The target is a phosphopantetheine binding protein from Streptomyces.

Target sequence: MTASAPESVLDVISELLVDKFEVPSEEVRGSASMSDLLIDSLMIVEMAIAVHETLGIKVEEEELRAATLAEFAASVGERLADR

Starting binder sequence: MNISLRELRSLVSKFRKLEARFQRARSGSPSELQAIYDEFKKIFAEIRAEIKALKSKAGDDESEYFSRYLKELDDEEKKMESLKKEAEKEKKKR

Here is the predicted structure of the unmutated complex.
């Protein structure tokens, strides 16, 4: 449960990026900056909505802009575990 | 709570394609530029209508996100208005 929860969240967020935001799968890496993957300001808000709808976790646009994919997934996973 | 962003993404995709068409038409016919701008206004109206529909189904947290989305859309619309005005100046200089 412990180590696999962050990886499961990473998979969910990665699938959102590829499937719903059409980010090329070769760009979706843990080290990639979320602001580089979601270059359109409307996409940042849409990702926040998608994460909330999919995982029930409220995220701020600023944390999306500031984080890598791995950092963001870890943060979301930590909040899910605390629920 | 079952929120689908598919229609919203489709409309935004149409907006971005129109943006590319607008850039190509900046040196072209004034009537084509105006027609593309009129299409932007229609697309923005459709996006606003979709957001209102999504907000009516949303909880408080999601409704807050949609309110911020509307603010970002206002900024996008202002950017398009500015680009149109710039294109009109460029045509007058000729």
């Amino acid at each position: 449960m412990t180590a696999s929860a962050p990886e499961s969240v990473l998979d969910v967020i990665s699938e959102l990026l590829v499937d719903k935001f059409e980010v090329p799968s070769e760009e979706v890496r843990g080290s990639a900056s979320m602001s580089d993957l979601l270059i359109d300001s409307l996409m940042i808000v849409e990702m926040a909505i998608a994460v909330h709808e999919t995982l029930g976790i409220k995220v701020e646009e600023e944390e999306l802009r500031a984080a890598t994919l791995a950092e963001f997934a870890a943060s979301v996973g930590e909040r899910l575990a605390d629920r | 709570m079952n929120i689908s962003l598919r229609e919203l993404r489709s409309l935004v995709s149409k907006f971005r394609k129109l943006e590319a068409r607008f850039q190509r038409a900046r040196s072209g016919s004034p009537s084509e530029l105006q027609a593309i701008y009129d299409e932007f206004k229609k697309i923005f109206a459709e996006i606003r209508a979709e957001i209102k529909a999504l907000k009516s189904k949303a909880g408080d947290d999601e409704s807050e996100y949609f309110s911020r989305y509307l603010k970002e859309l206002d900024d996008e619309e202002k950017k398009m208005e500015s680009l149109k005005k710039e294109a009109e100046k460029e045509k007058k200089k000729r």

All structures and binding changes described here are a computational model's predictions, not measurements.

## Mutant 1: R9F

R9F leaves predicted affinity essentially unchanged. In the binder's first helix, Arg9 forms a salt bridge with the target's Glu46, whereas phenylalanine only grazes that residue and nearby Lys20, Phe21 and Ala50. Other contacts shift too: the binder's Ser13 gains a hydrogen bond to the target's Glu22, while the binder's Arg16 loses its bridge to Asp40. Gains and losses may cancel, and the starting design remains the current lead.

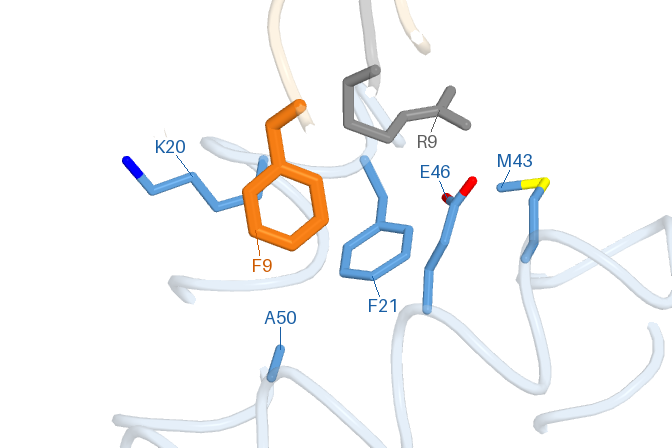
R9F near the target's Lys20, Phe21, Glu46 and Ala50, with the old side chain gray, the new one orange and target residues blue. In every panel, a dashed line is a polar contact in that particular model; the text counts only contacts that most of the models share.

## Mutant 2: F15R

F15R is predicted to be tolerated, without a clear gain. Phe15, in the binder's first helix, has no stable contact with the target, and arginine reaches the target's Asp40 to form a salt bridge. An exposed ion pair may barely repay the cost of displacing water from its charges. The substitution is not kept.

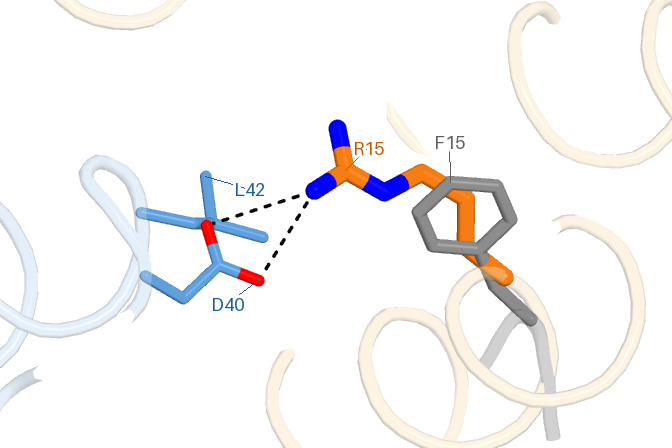
F15R beside the target's Asp40 and Leu42.

## Mutant 3: R16H

The calculation is indifferent to R16H. Arg16, also in the binder's first helix, pairs with the target's Asp40, which the shorter, mostly neutral histidine only brushes. That salt bridge appears dispensable in this setting. The current lead stands.

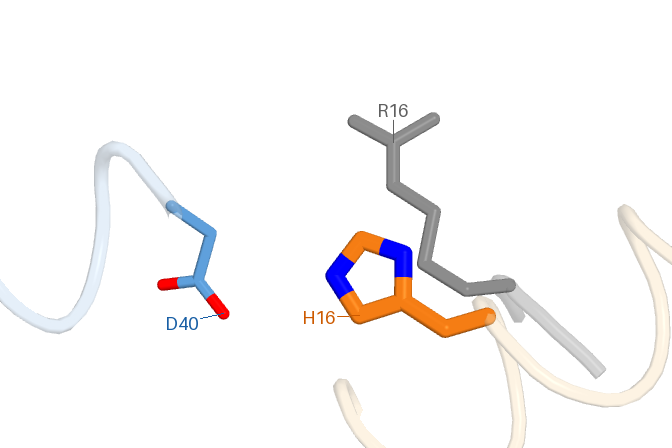
R16H near the target's Asp40, with the old binder superposed on the new pose.

## Mutant 4: D61E and F66K

Together, D61E and F66K are predicted to weaken binding. In the binder's third helix, Asp61 lies against the target's His52 and forms a salt bridge with Lys58, while Phe66 rests on the target's Ile49. The mutant cannot be placed reliably, so its contacts are unknown. A charged lysine is a plausible misfit against isoleucine, but the longer acid at position 61 could also contribute. Both are discarded.

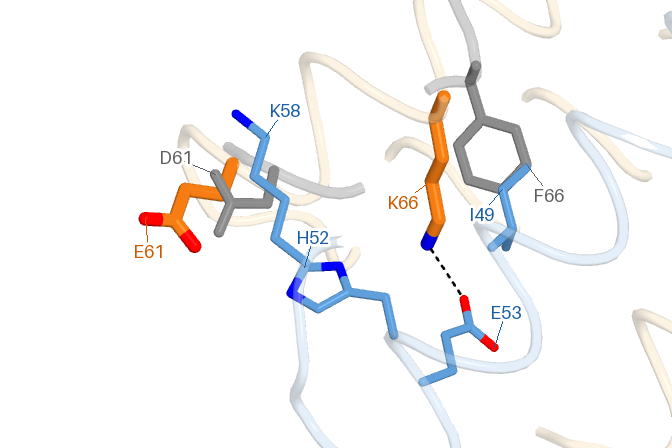
D61E and F66K with the target's Ile49, His52, Glu53 and Lys58.

## Mutant 5: I3N and R9Q

Predicted affinity falls with I3N and R9Q. Ile3, in the binder's N-terminal loop, touches the target's Glu53 and hydrogen-bonds to it through the backbone, while the binder's Arg9 pairs with Glu46. No dependable pose emerges for the mutant. Since R9F gives up the same salt bridge harmlessly, that loss alone is an unlikely explanation, and the two substitutions cannot be separated. Neither is kept.

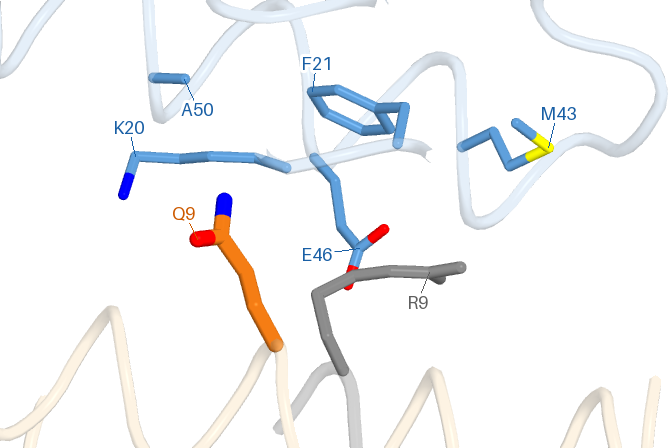
R9Q near the target's Lys20, Phe21, Glu46 and Ala50.

## Mutant 6: N2S and R9F

Combining N2S with R9F has no appreciable effect on predicted binding. Position 2, in the binder's opening loop, scarcely reaches the target's Glu53 as either asparagine or serine. Phe9 now settles against the target's Lys20 and Ala50, apparently trading the Glu46 salt bridge for nonpolar contact of similar worth. The starting design is still the current lead.

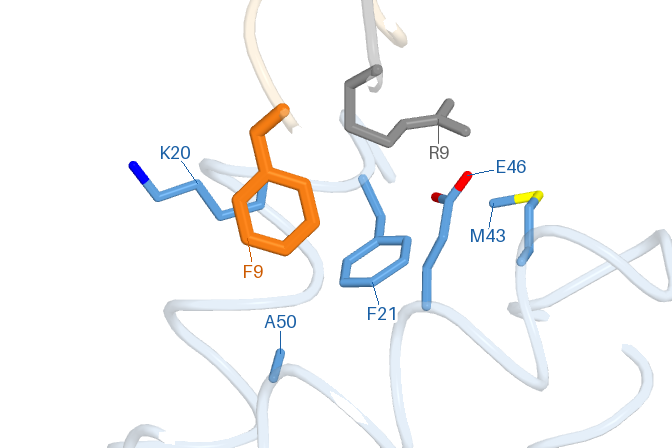
R9F with the target's Lys20, Phe21, Glu46 and Ala50.

## Mutant 7: R9F and E62F

R9F with E62F is predicted to strengthen binding. Glu62, in the binder's third helix, hydrogen-bonds to the target's His52 but sits near the like-charged Glu53. Phenylalanine removes that clash of charges and lies across Ile49, His52 and Glu53. In the binder's first helix, Phe9 rests against the target's Glu46, whose charge is now met by the binder's Arg16.

Because R9F alone is neutral, the gain probably comes from E62F or its cooperation with Phe9. This double mutant becomes the current lead.

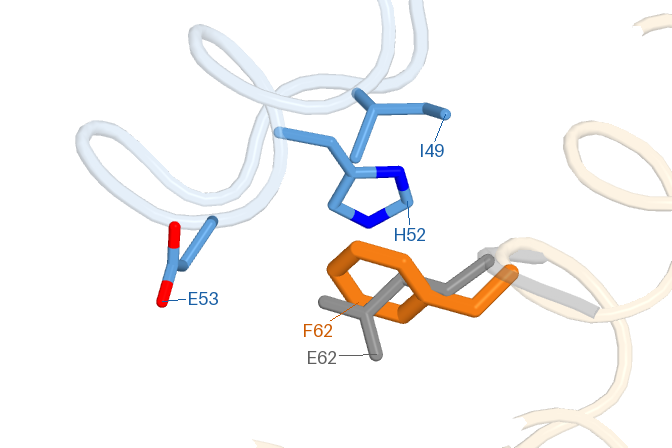
E62F against the target's Ile49, His52 and Glu53.

## Mutant 8: R16L and R68E

The pair R16L and R68E is predicted to be severely damaging. In the current lead, the binder's Arg16 bridges to the target's Glu46, and Arg68 in the third helix bridges to the target's Glu61. Leucine cannot form an ion pair, and glutamate would face another acid. Either could explain the result, but the mutant's pose is too uncertain to tell. Both arginines stay.

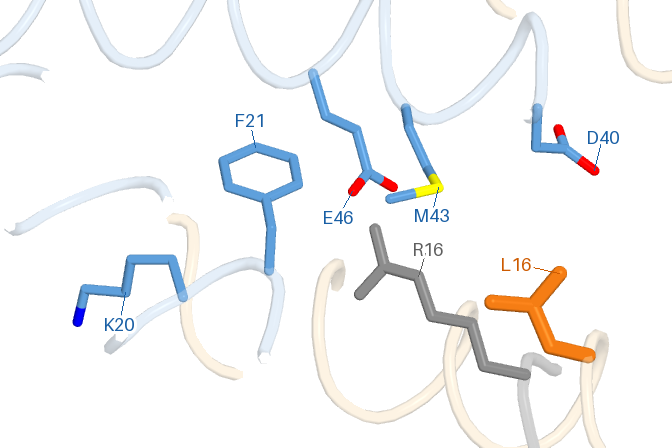
R16L amid the target's Lys20, Phe21, Asp40, Met43 and Glu46.

## Mutant 9: E72L

Predicted affinity rises with E72L. Glu72, in the binder's third helix, lies against the target's Ser41 and Leu42. Leucine keeps those contacts and extends to Val45. A branched hydrocarbon probably suits this largely nonpolar patch better than a carboxylate, which is costly to shield from water. Leu72 is carried forward in the current lead.

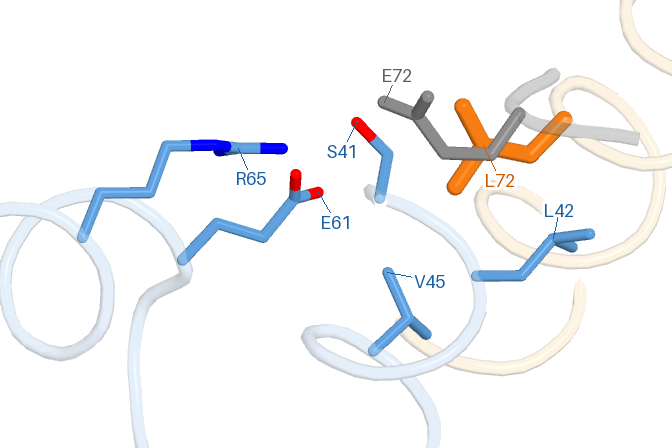
E72L beside the target's Ser41, Leu42 and Val45.

## Mutant 10: R68E and L72F

R68E with L72F is strongly disfavored by the calculation. The binder's Arg68 pairs with the target's Glu61, despite the nearby positive charge of Arg65, and the binder's Leu72 fits against Ser41, Leu42 and Val45. The mutant has no trustworthy pose. R68E has now appeared in two heavily penalized mutants, which casts suspicion on the charge reversal, although the bulkier phenylalanine may also fit poorly. The current lead is unchanged.

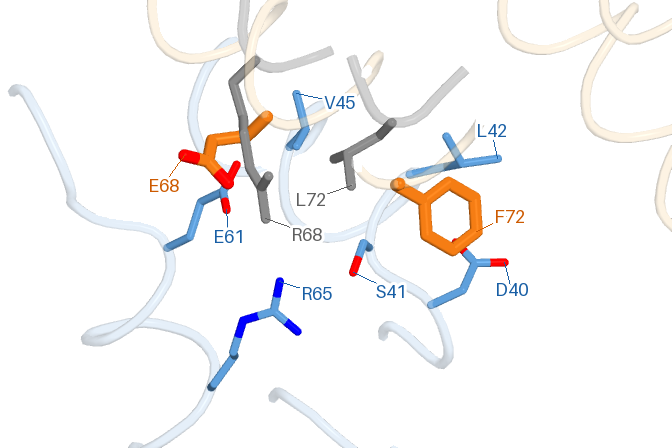
R68E and L72F near the target's Ser41, Leu42, Val45, Glu61 and Arg65.

## Mutant 11: I3F and Y69E

I3F and Y69E together are predicted to diminish binding. In the binder's loop, Phe3 makes fuller contact with the target's Glu53 than isoleucine does, though the binder's Leu5 loses its own contact there. In the third helix, Tyr69 covers the target's Leu42, Val45 and Glu46 and hydrogen-bonds to the last. Glutamate gives up Val45 and the hydrogen bond and brings negative charge beside Glu46. That looks unfavorable, but Y69E is not tested alone. Neither substitution is retained.

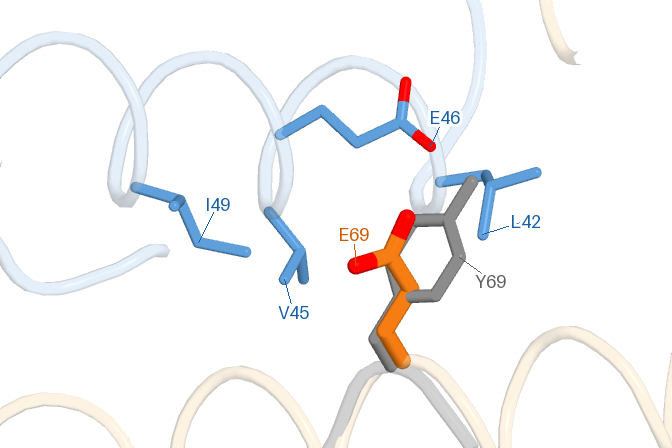
Y69E with the target's Leu42, Val45, Glu46 and Ile49.

## Mutant 12: R16L

On its own, R16L is predicted to weaken binding sharply. The binder's Arg16 now bridges to the target's Asp40 and Glu46 and leans on Met43. Leucine preserves only the Met43 contact, and the binder's Glu76 ends up near the like-charged Asp40.

Why is histidine tolerated in mutant 3? There, Arg9 is still available to pair with Glu46. With Phe9 in place, Arg16 seems to have inherited that role, so its importance probably depends on its neighbors. Arg16 stays.

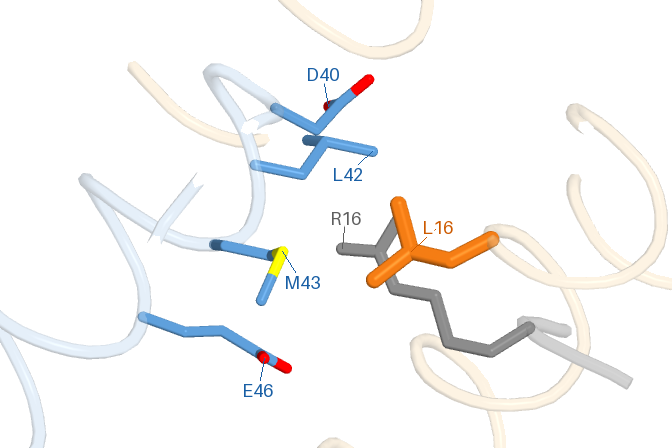
R16L among the target's Asp40, Leu42, Met43 and Glu46.

## Mutant 13: V12A

V12A is predicted to be advantageous. Val12, in the binder's first helix, presses on the target's Glu46, which alanine hardly reaches. The binder's Arg16 also loses its bridge to Asp40 while keeping the one to Glu46. These contacts show only losses and do not explain the gain. The alanine mutant becomes the current lead.

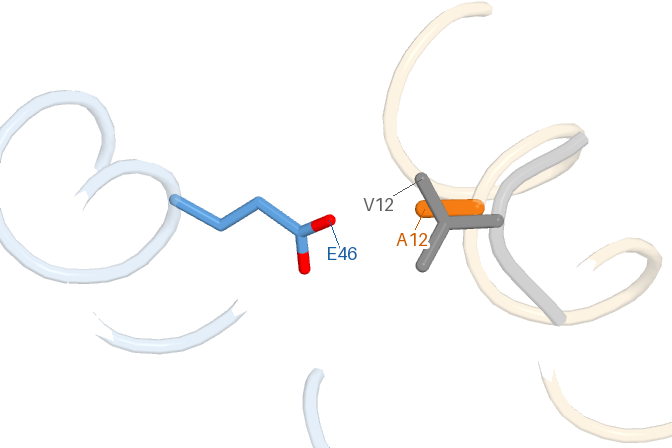
V12A next to the target's Glu46.

## Mutant 14: F62W and Y65K

The calculation disfavors F62W with Y65K. Both lie in the binder's third helix, where Trp62 touches the same target residues as phenylalanine. Tyr65 rests on the target's Ala48, Ile49 and His52 and hydrogen-bonds to His52 and the Val59 backbone. Lysine keeps much of this and adds a salt bridge to the target's Glu60, but loses His52. The binder's Glu64 also parts from the target's Lys58.

A flexible chain may be a poor replacement for the ring, though tryptophan's bulk could share the blame. Both substitutions are dropped.

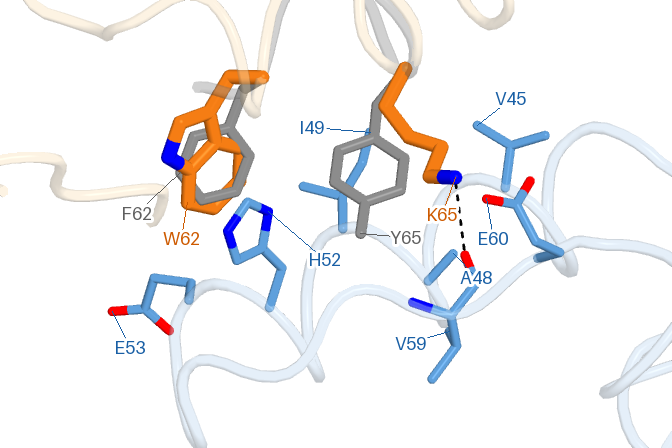
F62W and Y65K along the target's Ala48, Ile49, His52, Glu53, Val59 and Glu60.

## Mutant 15: A12Y

Predicted affinity holds steady with A12Y. Where the binder's alanine has little contact, tyrosine spreads over the target's Leu42, Met43 and Glu46 and hydrogen-bonds to Asp40. Meanwhile the binder's Arg16 loses Met43 and its bridge to Glu46, touching Ile39 instead. The ring seems to gain about what it costs its neighbor, so small size is not a strict requirement here. Ala12 is retained.

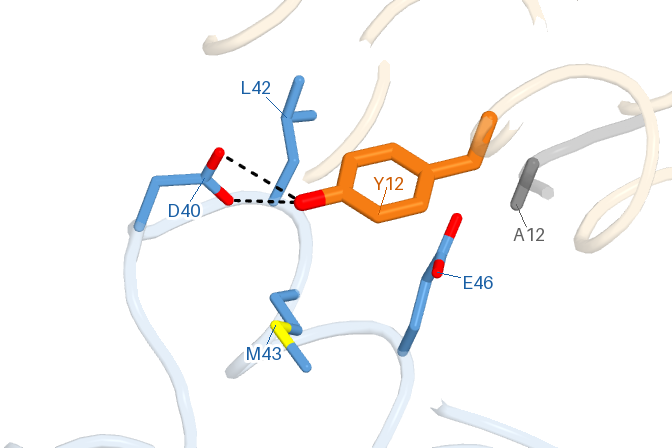
A12Y with the target's Asp40, Leu42, Met43 and Glu46.

## Mutant 16: A12L and L72M

Predicted affinity falls steeply with A12L and L72M. The binder's Leu12 presses on the target's Glu46, much as valine does, while Met72 keeps Ser41 and Val45 but loses Leu42. Either change may be unfavorable, yet such modest differences do not account for so large a drop. The current lead keeps Ala12 and Leu72.

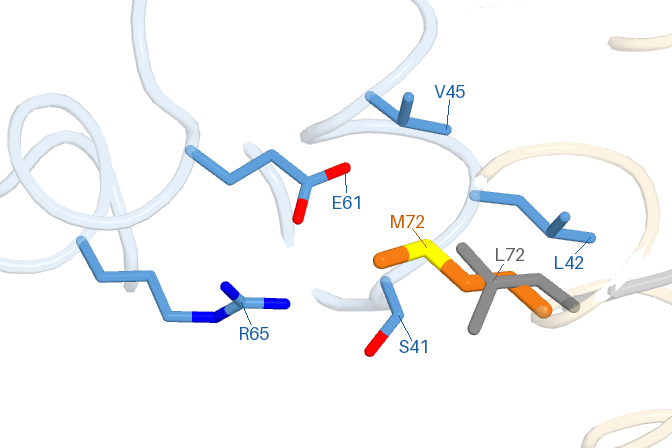
L72M near the target's Ser41, Leu42 and Val45.

## Mutant 17: S13N and E64K

S13N with E64K is predicted to be neutral. In the binder's first helix, Ser13 hydrogen-bonds to the target's Glu22, whereas asparagine rests on Glu22 and bonds to the Lys20 backbone. In the third helix, Glu64 pairs with the target's Lys58 but lies near Glu60, and lysine makes no lasting contact. Losing an attraction along with a repulsion may amount to little. Neither substitution is adopted.

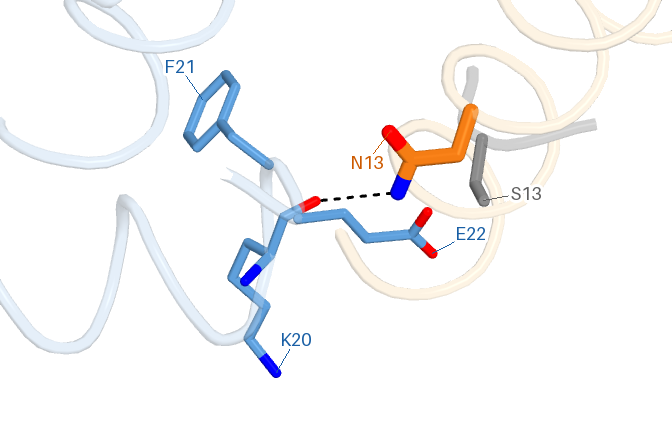
S13N beside the target's Lys20, Phe21 and Glu22.

## Mutant 18: L8F and F15R

L8F with F15R is predicted to boost binding. In the binder's first helix, Leu8 has no consistent target contact, but phenylalanine reaches the target's Glu46 and Ile49. Arg15 preserves Phe15's contact with the target's Leu42 and adds salt bridges to Asp40 and Glu46. The binder's Phe9 shifts from Glu46 to Ile49, which Leu5 vacates.

Added nonpolar cover and better charge pairing could both help. F15R is neutral in the starting design, but its surroundings have since changed, so neither substitution can claim the gain alone. Both are kept.

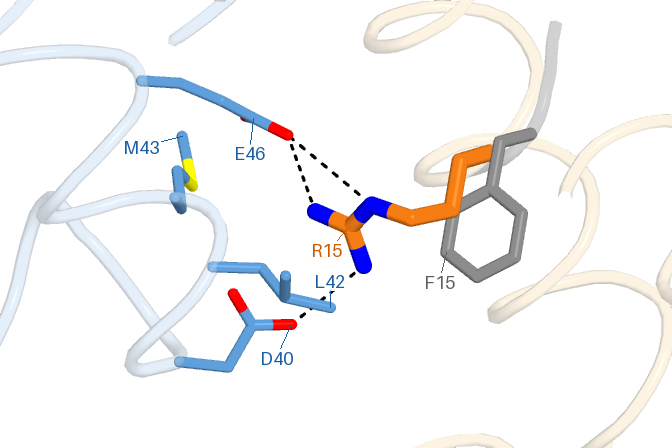
F15R with the target's Asp40, Leu42, Met43 and Glu46.

## What the target wants

The best design overall carries L8F, R9F, V12A, F15R, E62F and E72L. It has a confidently modelled interface and is predicted to bind far more strongly than the starting design.

Final binder sequence: MNISLREFFSLASKRRKLEARFQRARSGSPSELQAIYDEFKKIFAEIRAEIKALKSKAGDDFSEYFSRYLKLLDDEEKKMESLKKEAEKEKKKR

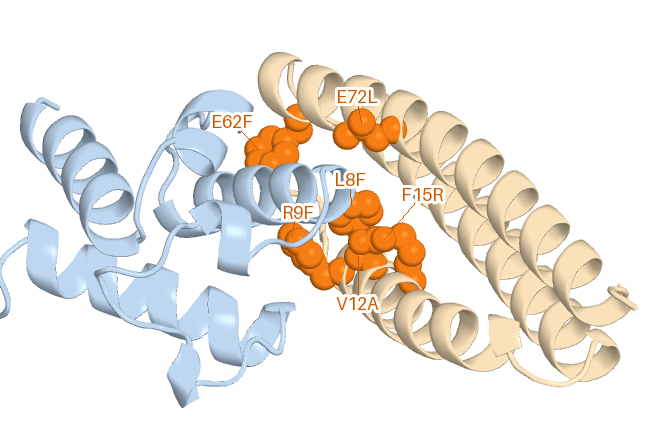
The final complex, with the target pale blue, the binder pale orange and side chains that differ from the start as orange spheres.

The predictions favor nonpolar cover along the target helix running from Ser41 to Glu53. The binder's Phe8, Phe9, Phe62, Tyr65 and Phe66 gather around the target's Ile49, while the binder's Tyr69 and Leu72 cover the region around Leu42. Phenylalanine at binder position 62 and leucine at 72 are preferred to glutamate. The tyrosines at 65 and 69 combine packing with hydrogen bonds and appear worth keeping, although each is replaced only alongside another substitution.

Around this core, the calculation favors positive partners for the target's acids. The binder's Arg15 meets Asp40 and Glu46, Arg16 meets Glu22 and Glu46, and Arg68 meets Glu61. At binder position 12, alanine is preferred to valine and tyrosine is tolerated, while positions 2, 13 and 64 appear permissive.

The predictions argue against leaving the target's Glu46 without a charged or hydrogen-bonding partner in the first helix, and against leucine at binder position 16 once Arg9 is gone. With less certainty, they also disfavor acids at binder positions 68 and 69 and lysine in place of the rings at 65 and 66. An added salt bridge does not by itself ensure higher predicted affinity, so each should be judged with its neighbors.